# Designing a minibinder against a bacterial BAG domain-containing protein

Target, a BAG domain-containing protein: MALLPAPGWSNLPACSTLRAMAGKLSPRAQAKLATLKAATDKVHHVHGLVERYAAVRDPQQAQQLNQPLKRAFRQLKVDLLVEGLDTMSELAGSMEIAAGRGGSRRQKIRILREGVGSLRFQIEQAQRNVVAEDEAEAEREKREAERQAEQKEDD

Starting binder: ADADDDDDLEAIFDLDFDDNDDFIEALFSDLSDIEDRHARFLLRQMEFLFDAYRNGDHSSRITRQFRFYLALLAEISGDEERVREFLRDIRRRR

All structures and binding changes were computed from modelled interfaces, not measured.

## Helix 3 and its neighbours

The first design, Leu9Ile + Phe41Asp + Ala71Pro, was predicted to diminish binding sharply. The binder's Phe41 had rested against target Thr87, Glu90 and Leu91, but the mutant could not be placed reliably. An aspartate near Glu90 could be repelled, and proline could break the binder's helix 4, so the cause remained uncertain.

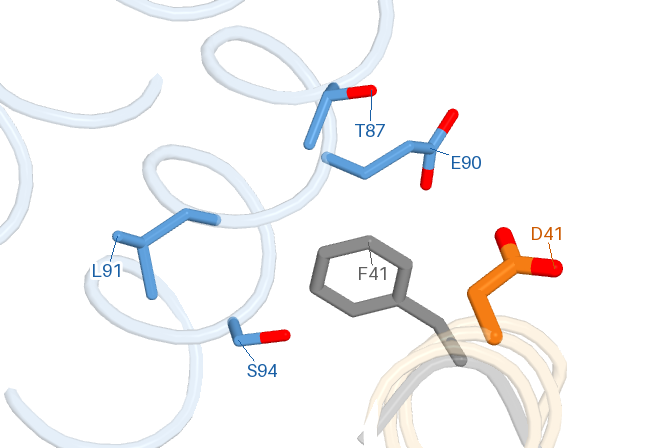
Phe41Asp near target Thr87, Glu90 and Leu91, with the old side chain gray, the new one orange and target residues blue. The close-ups each come from a single predicted structure, whose polar contacts are dashed; the text follows the consensus of the predictions, so the two can differ.

With Phe41Leu alone, predicted affinity fell steeply. Leucine still touched target Glu90 but no longer reached Thr87 or Leu91. Being hydrophobic was apparently not enough: this patch seemed to need the breadth of the ring.

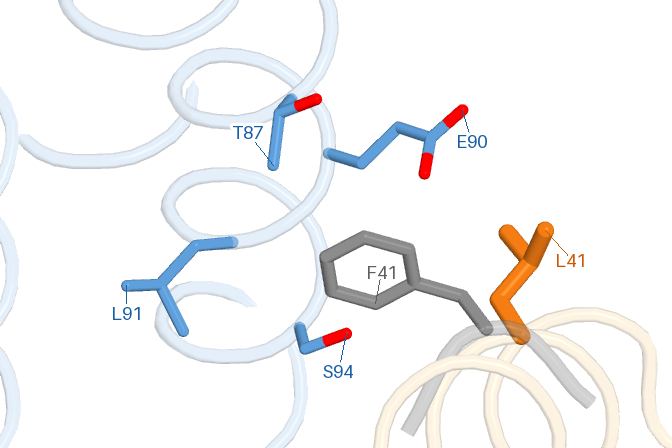
Phe41Leu beside target Thr87, Glu90, Leu91 and Ser94.

Leu9Arg + Arg37Trp + Phe68Gln greatly lowered predicted affinity and gave no trustworthy bound arrangement. The mutations removed binder Arg37's salt bridge to target Glu90, put a positive charge where Leu9 had met target Arg110, and swapped a well-packed ring for a polar amide. Any of these could have contributed.

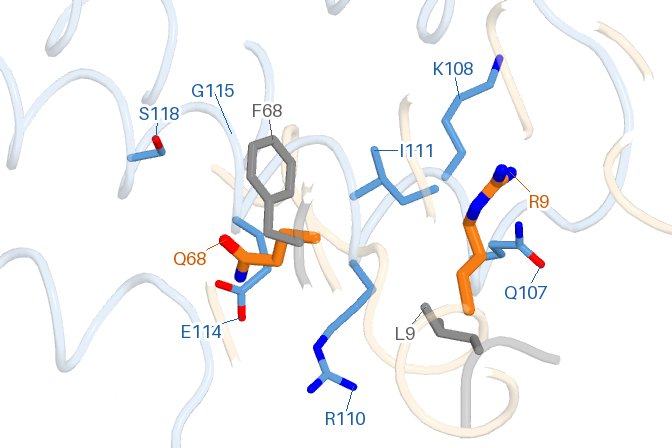
Phe68Gln and Leu9Arg, overlaid on the earlier pose, near target Gln107, Arg110, Ile111 and Glu114.

## Along helix 4

Ile76Arg was predicted to diminish binding severely. Isoleucine had nestled against target Ile97 and Ala98, whereas arginine only grazed Ile97. A long, charged side chain probably suited this nonpolar patch poorly, and new hydrogen bonds elsewhere did not compensate. The starting binder remained the working design.

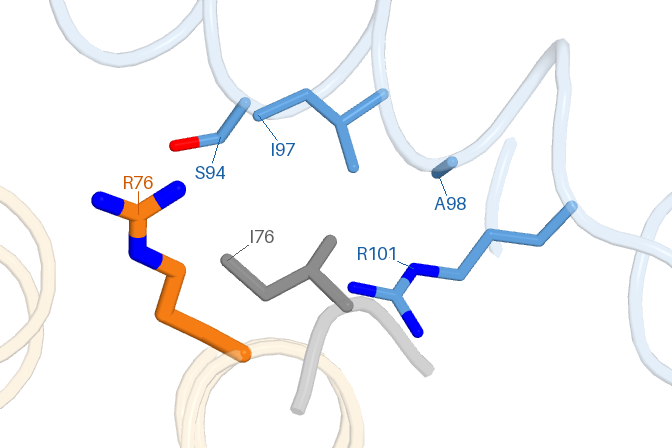
Ile76Arg beside target Ile97, Ala98 and Arg101.

Arg64His was predicted to boost binding, and this became the working design. The salt bridge to target Glu114 gave way to a hydrogen bond, while binder Phe68 lost contact with target Met95. These contacts did not explain the gain, although exposed salt bridges often contribute little because water competes for both charges.

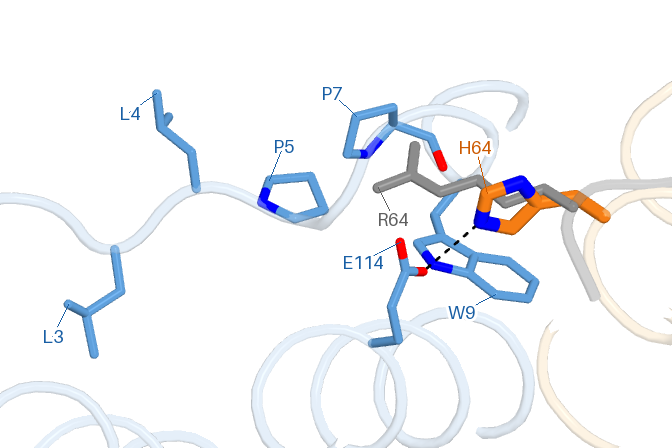
Arg64His with target Glu114, Pro5, Pro7 and Trp9.

Adding Glu75Asp + Ile76Tyr + Gly78Pro to the new working design made predicted affinity fall sharply. Binder Asp75 formed a salt bridge with target Arg101 but gave up glutamate's contacts with target Ala98 and Gln107. Tyrosine kept target Ile97 but also lost Ala98, and the loop proline leaned on Arg101. Poorer coverage of the nonpolar surface or a constrained loop may have outweighed the new charge pair.

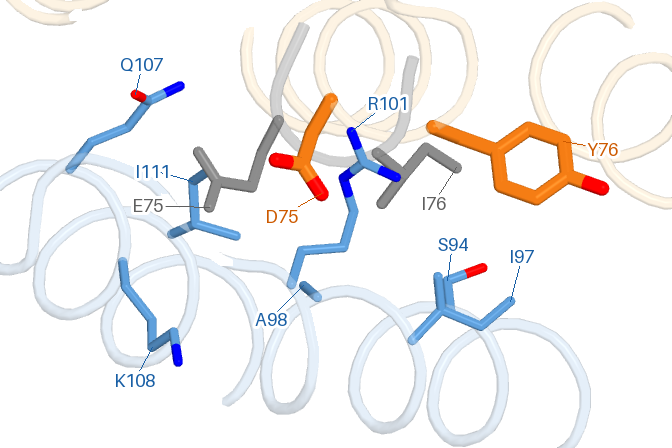
Glu75Asp and Ile76Tyr near target Ile97, Ala98, Arg101 and Gln107.

Asp5Asn + Leu9Met + Phe68Ala brought a large fall in predicted affinity. The binder's Phe68 had spanned target Leu91, Glu114, Gly115 and Ser118, a surface that alanine scarcely reached. Methionine traded target Arg110 for Ile111, and position 5 stayed marginal. The missing ring was the likeliest cause, though it was not tested alone.

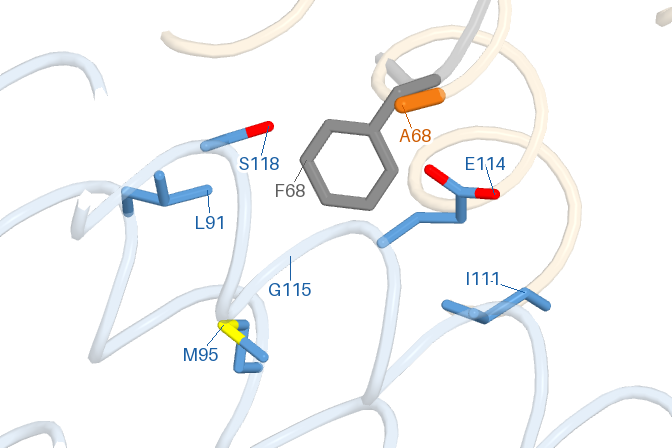
Phe68Ala among target Leu91, Glu114, Gly115 and Ser118.

Asp5Tyr + Leu42His + Leu72Tyr was predicted to diminish binding greatly. Binder Tyr72 kept leucine's contacts with target Ser94 and Met95, reached Ala98, Ile111 and Gly115, and hydrogen-bonded to the Ile111 backbone. The new histidine bonded to Ser94, while binder Tyr5 found no lasting partner. However, binder Tyr69 and Glu75 lost packing, suggesting that the added bulk displaced its neighbours.

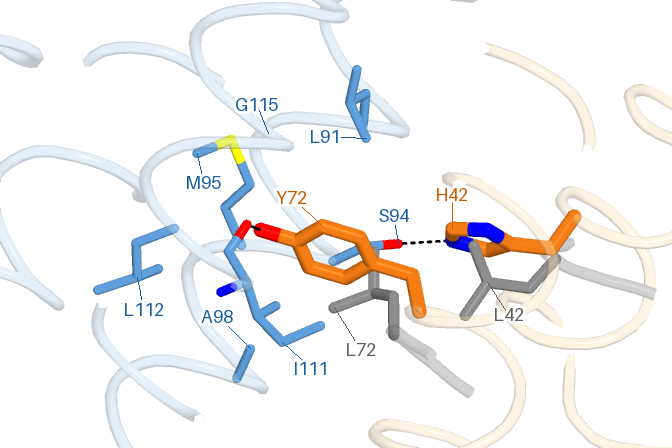
Leu72Tyr and Leu42His near target Ser94, Met95, Ala98 and Ile111.

## The flanking helices, 1 and 3

Predicted affinity fell far with Arg37Lys + Phe41Glu + Gln45Leu. Lysine kept the positive charge but not the salt bridge to target Glu90. Binder Glu41 lost target Thr87 and Leu91 and sat against Glu90, where like charges probably repelled. The new leucine settled against Thr87 without rescuing the design.

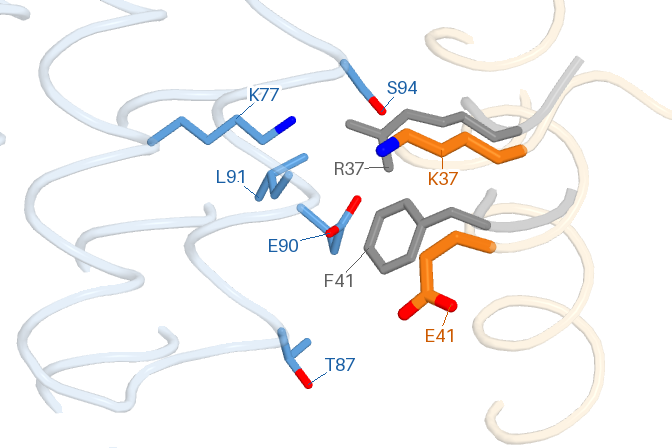
Phe41Glu and Arg37Lys beside target Lys77, Thr87, Glu90 and Leu91.

Phe13Ile was predicted to diminish binding, though less drastically. Phenylalanine had lain against target Arg110, which isoleucine merely brushed, and binder Tyr69 lost its contact with target Leu91. An aromatic face can pack along an arginine and attract its charge, which may be why the smaller, branched residue fell short.

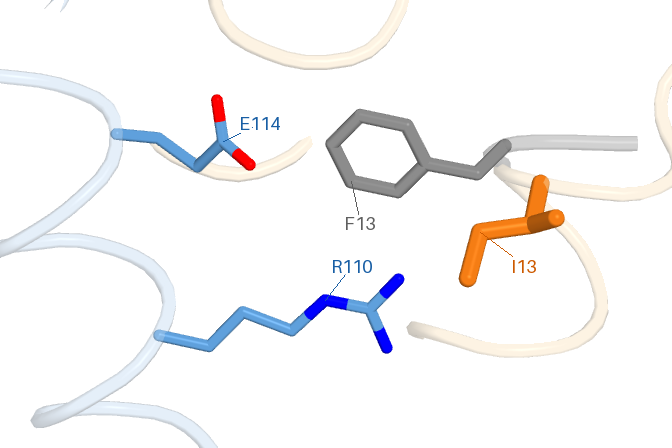
Phe13Ile next to target Arg110 and Glu114.

His38Lys + Ala71Gln + Glu75Asp sent predicted affinity steeply down. Binder His38 had covered target Gly93 and Ile97, while Ala71 and Glu75 both bordered target Ile111. No dependable complex emerged, so there were no new contacts to explain the loss.

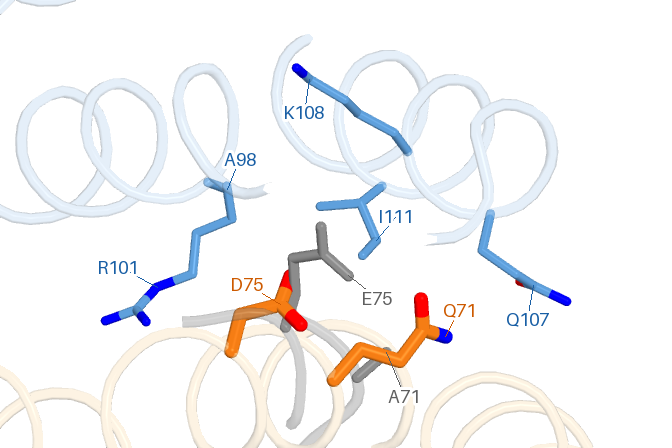
Glu75Asp and Ala71Gln near target Ala98, Arg101, Gln107 and Ile111.

## The middle and ends of helix 4

Arg37Tyr + Phe68Leu + Ala71Val was predicted to diminish binding markedly. Tyrosine replaced the salt bridge to target Glu90 with a hydrogen bond and packing. Leucine held target Glu114 and Gly115 but lost Leu91 and Ser118, while valine pressed against target Ile111. Binder Leu72 and Ile76 also lost contacts, so helix 4 may have sat less snugly.

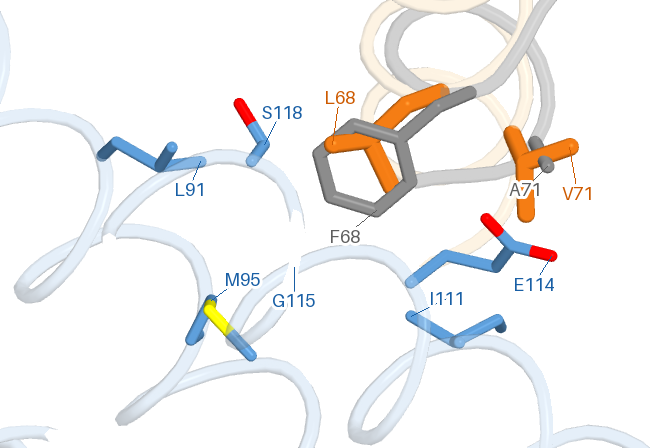
Phe68Leu and Ala71Val among target Leu91, Ile111, Glu114 and Ser118.

With Ile76Lys, predicted affinity fell sharply, and the binder had no reliable position on the target. Together with the arginine result, this suggested that the surface at target Ile97 and Ala98 did not accept long, positive side chains, perhaps partly because target Arg101 lay nearby.

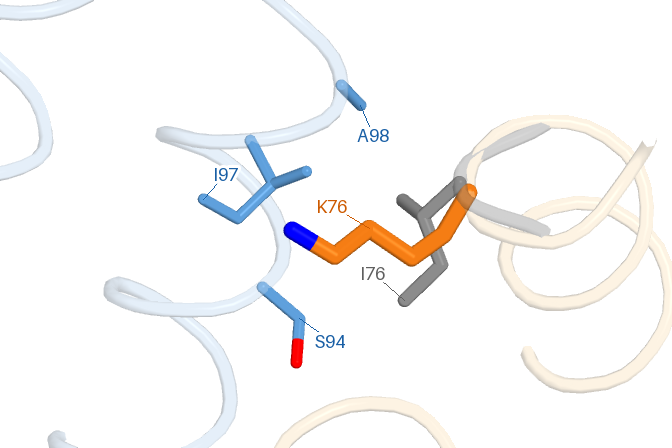
Ile76Lys, overlaid on the earlier pose, beside target Ser94, Ile97 and Ala98.

Predicted affinity rose with Arg61His + Glu75Val + Ile76Val, and all three mutations joined Arg64His in the working design. Histidine kept the contact with target Phe121. Binder Val75 lost glutamate's hydrogen bonds but retained packing against target Ala98, Arg101 and Ile111. Binder Val76 kept Ile97, released Ala98 and made a backbone hydrogen bond to Arg101. In helix 1, binder Asp2, Asp5 and Asp6 picked up contacts with target Ser104. Compact nonpolar residues may have seated the binder better, but no single mutation could be credited.

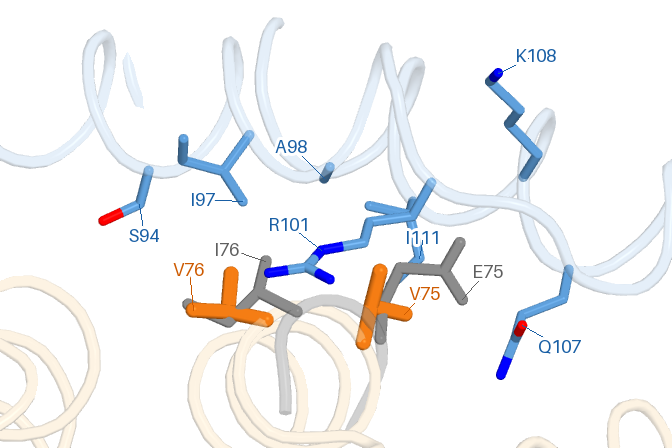
Glu75Val and Ile76Val near target Ile97, Ala98, Arg101 and Ile111.

His61Tyr + Ala71Val + Leu72Phe was predicted to diminish binding greatly relative to this working design. Tyrosine stayed on target Phe121, valine met target Ile111, and phenylalanine spread beyond leucine's footprint to target Leu91, Ala98, Ile111 and Gly115. Yet binder Asp2 and Asp5 let go of target Ser104. Extra bulk in the middle may have shifted the binder at the expense of its edge.

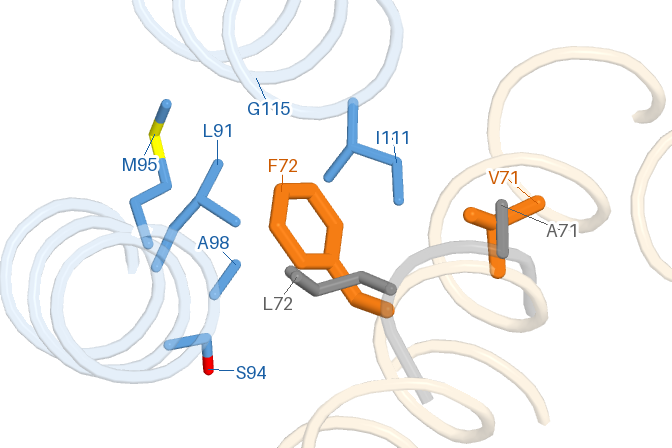
Leu72Phe and Ala71Val among target Leu91, Met95, Ile111 and Gly115.

Asp2Phe + Leu72Phe + Val76Ile caused a large fall in predicted affinity. Binder Phe2 lost aspartate's contact with target Ser104, and binder Asp5 came away from target Ser104 and Gln107. Isoleucine matched valine's contacts, and the ring at position 72 again covered more of the target. Crowding was plausible, but its effect could not be separated from that of losing Asp2.

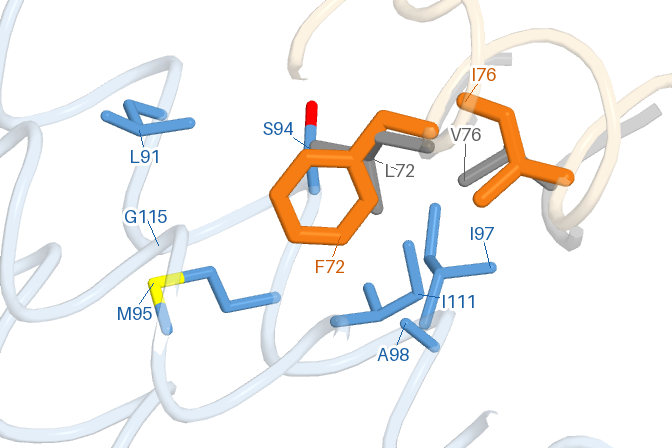
Leu72Phe and Val76Ile near target Ser94, Met95, Ile97 and Ala98.

## The whole interface

The best design carried Arg61His + Arg64His + Glu75Val + Ile76Val. Its interface was modelled with confidence, and its predicted affinity was far above that of the starting binder.

Final binder: ADADDDDDLEAIFDLDFDDNDDFIEALFSDLSDIEDRHARFLLRQMEFLFDAYRNGDHSSHITHQFRFYLALLAVVSGDEERVREFLRDIRRRR

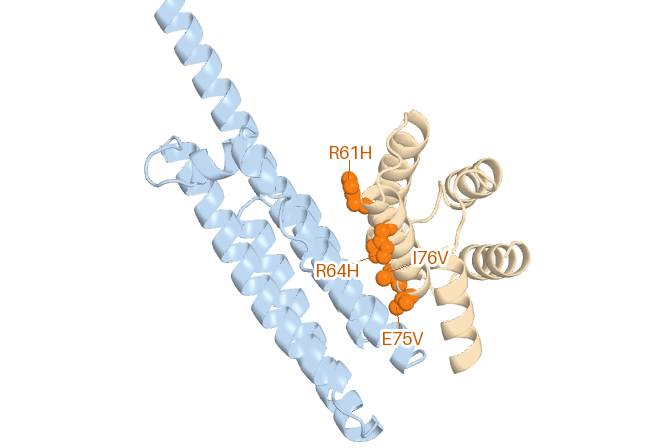
The final complex, with the target pale blue, the binder pale orange and side chains that differ from the start as orange spheres.

The predictions favored aromatic rings at binder position 41, across target Thr87, Glu90 and Leu91, and at position 13, against target Arg110. Single mutations supported both. Binder Phe68, Leu72 and the salt-bridging Arg37 also appeared worth keeping, although they were only ever changed alongside other residues.

On helix 4, the predictions preferred histidine to arginine at position 64, facing target Glu114. They also favored, as a group, histidine at 61 and compact valines at 75 and 76, the latter pair lying over target Ile97, Ala98 and Ile111. Aspartates on helix 1 provided a polar edge at target Ser104.

The changes to avoid were a smaller side chain at 41 or 13 and a positive charge at 76. With less certainty, the predictions also disfavored an acid at 41, removal of the ring at 68, replacement of the small Ala71 and an aromatic residue at 72, where broader contact repeatedly accompanied weaker predicted binding.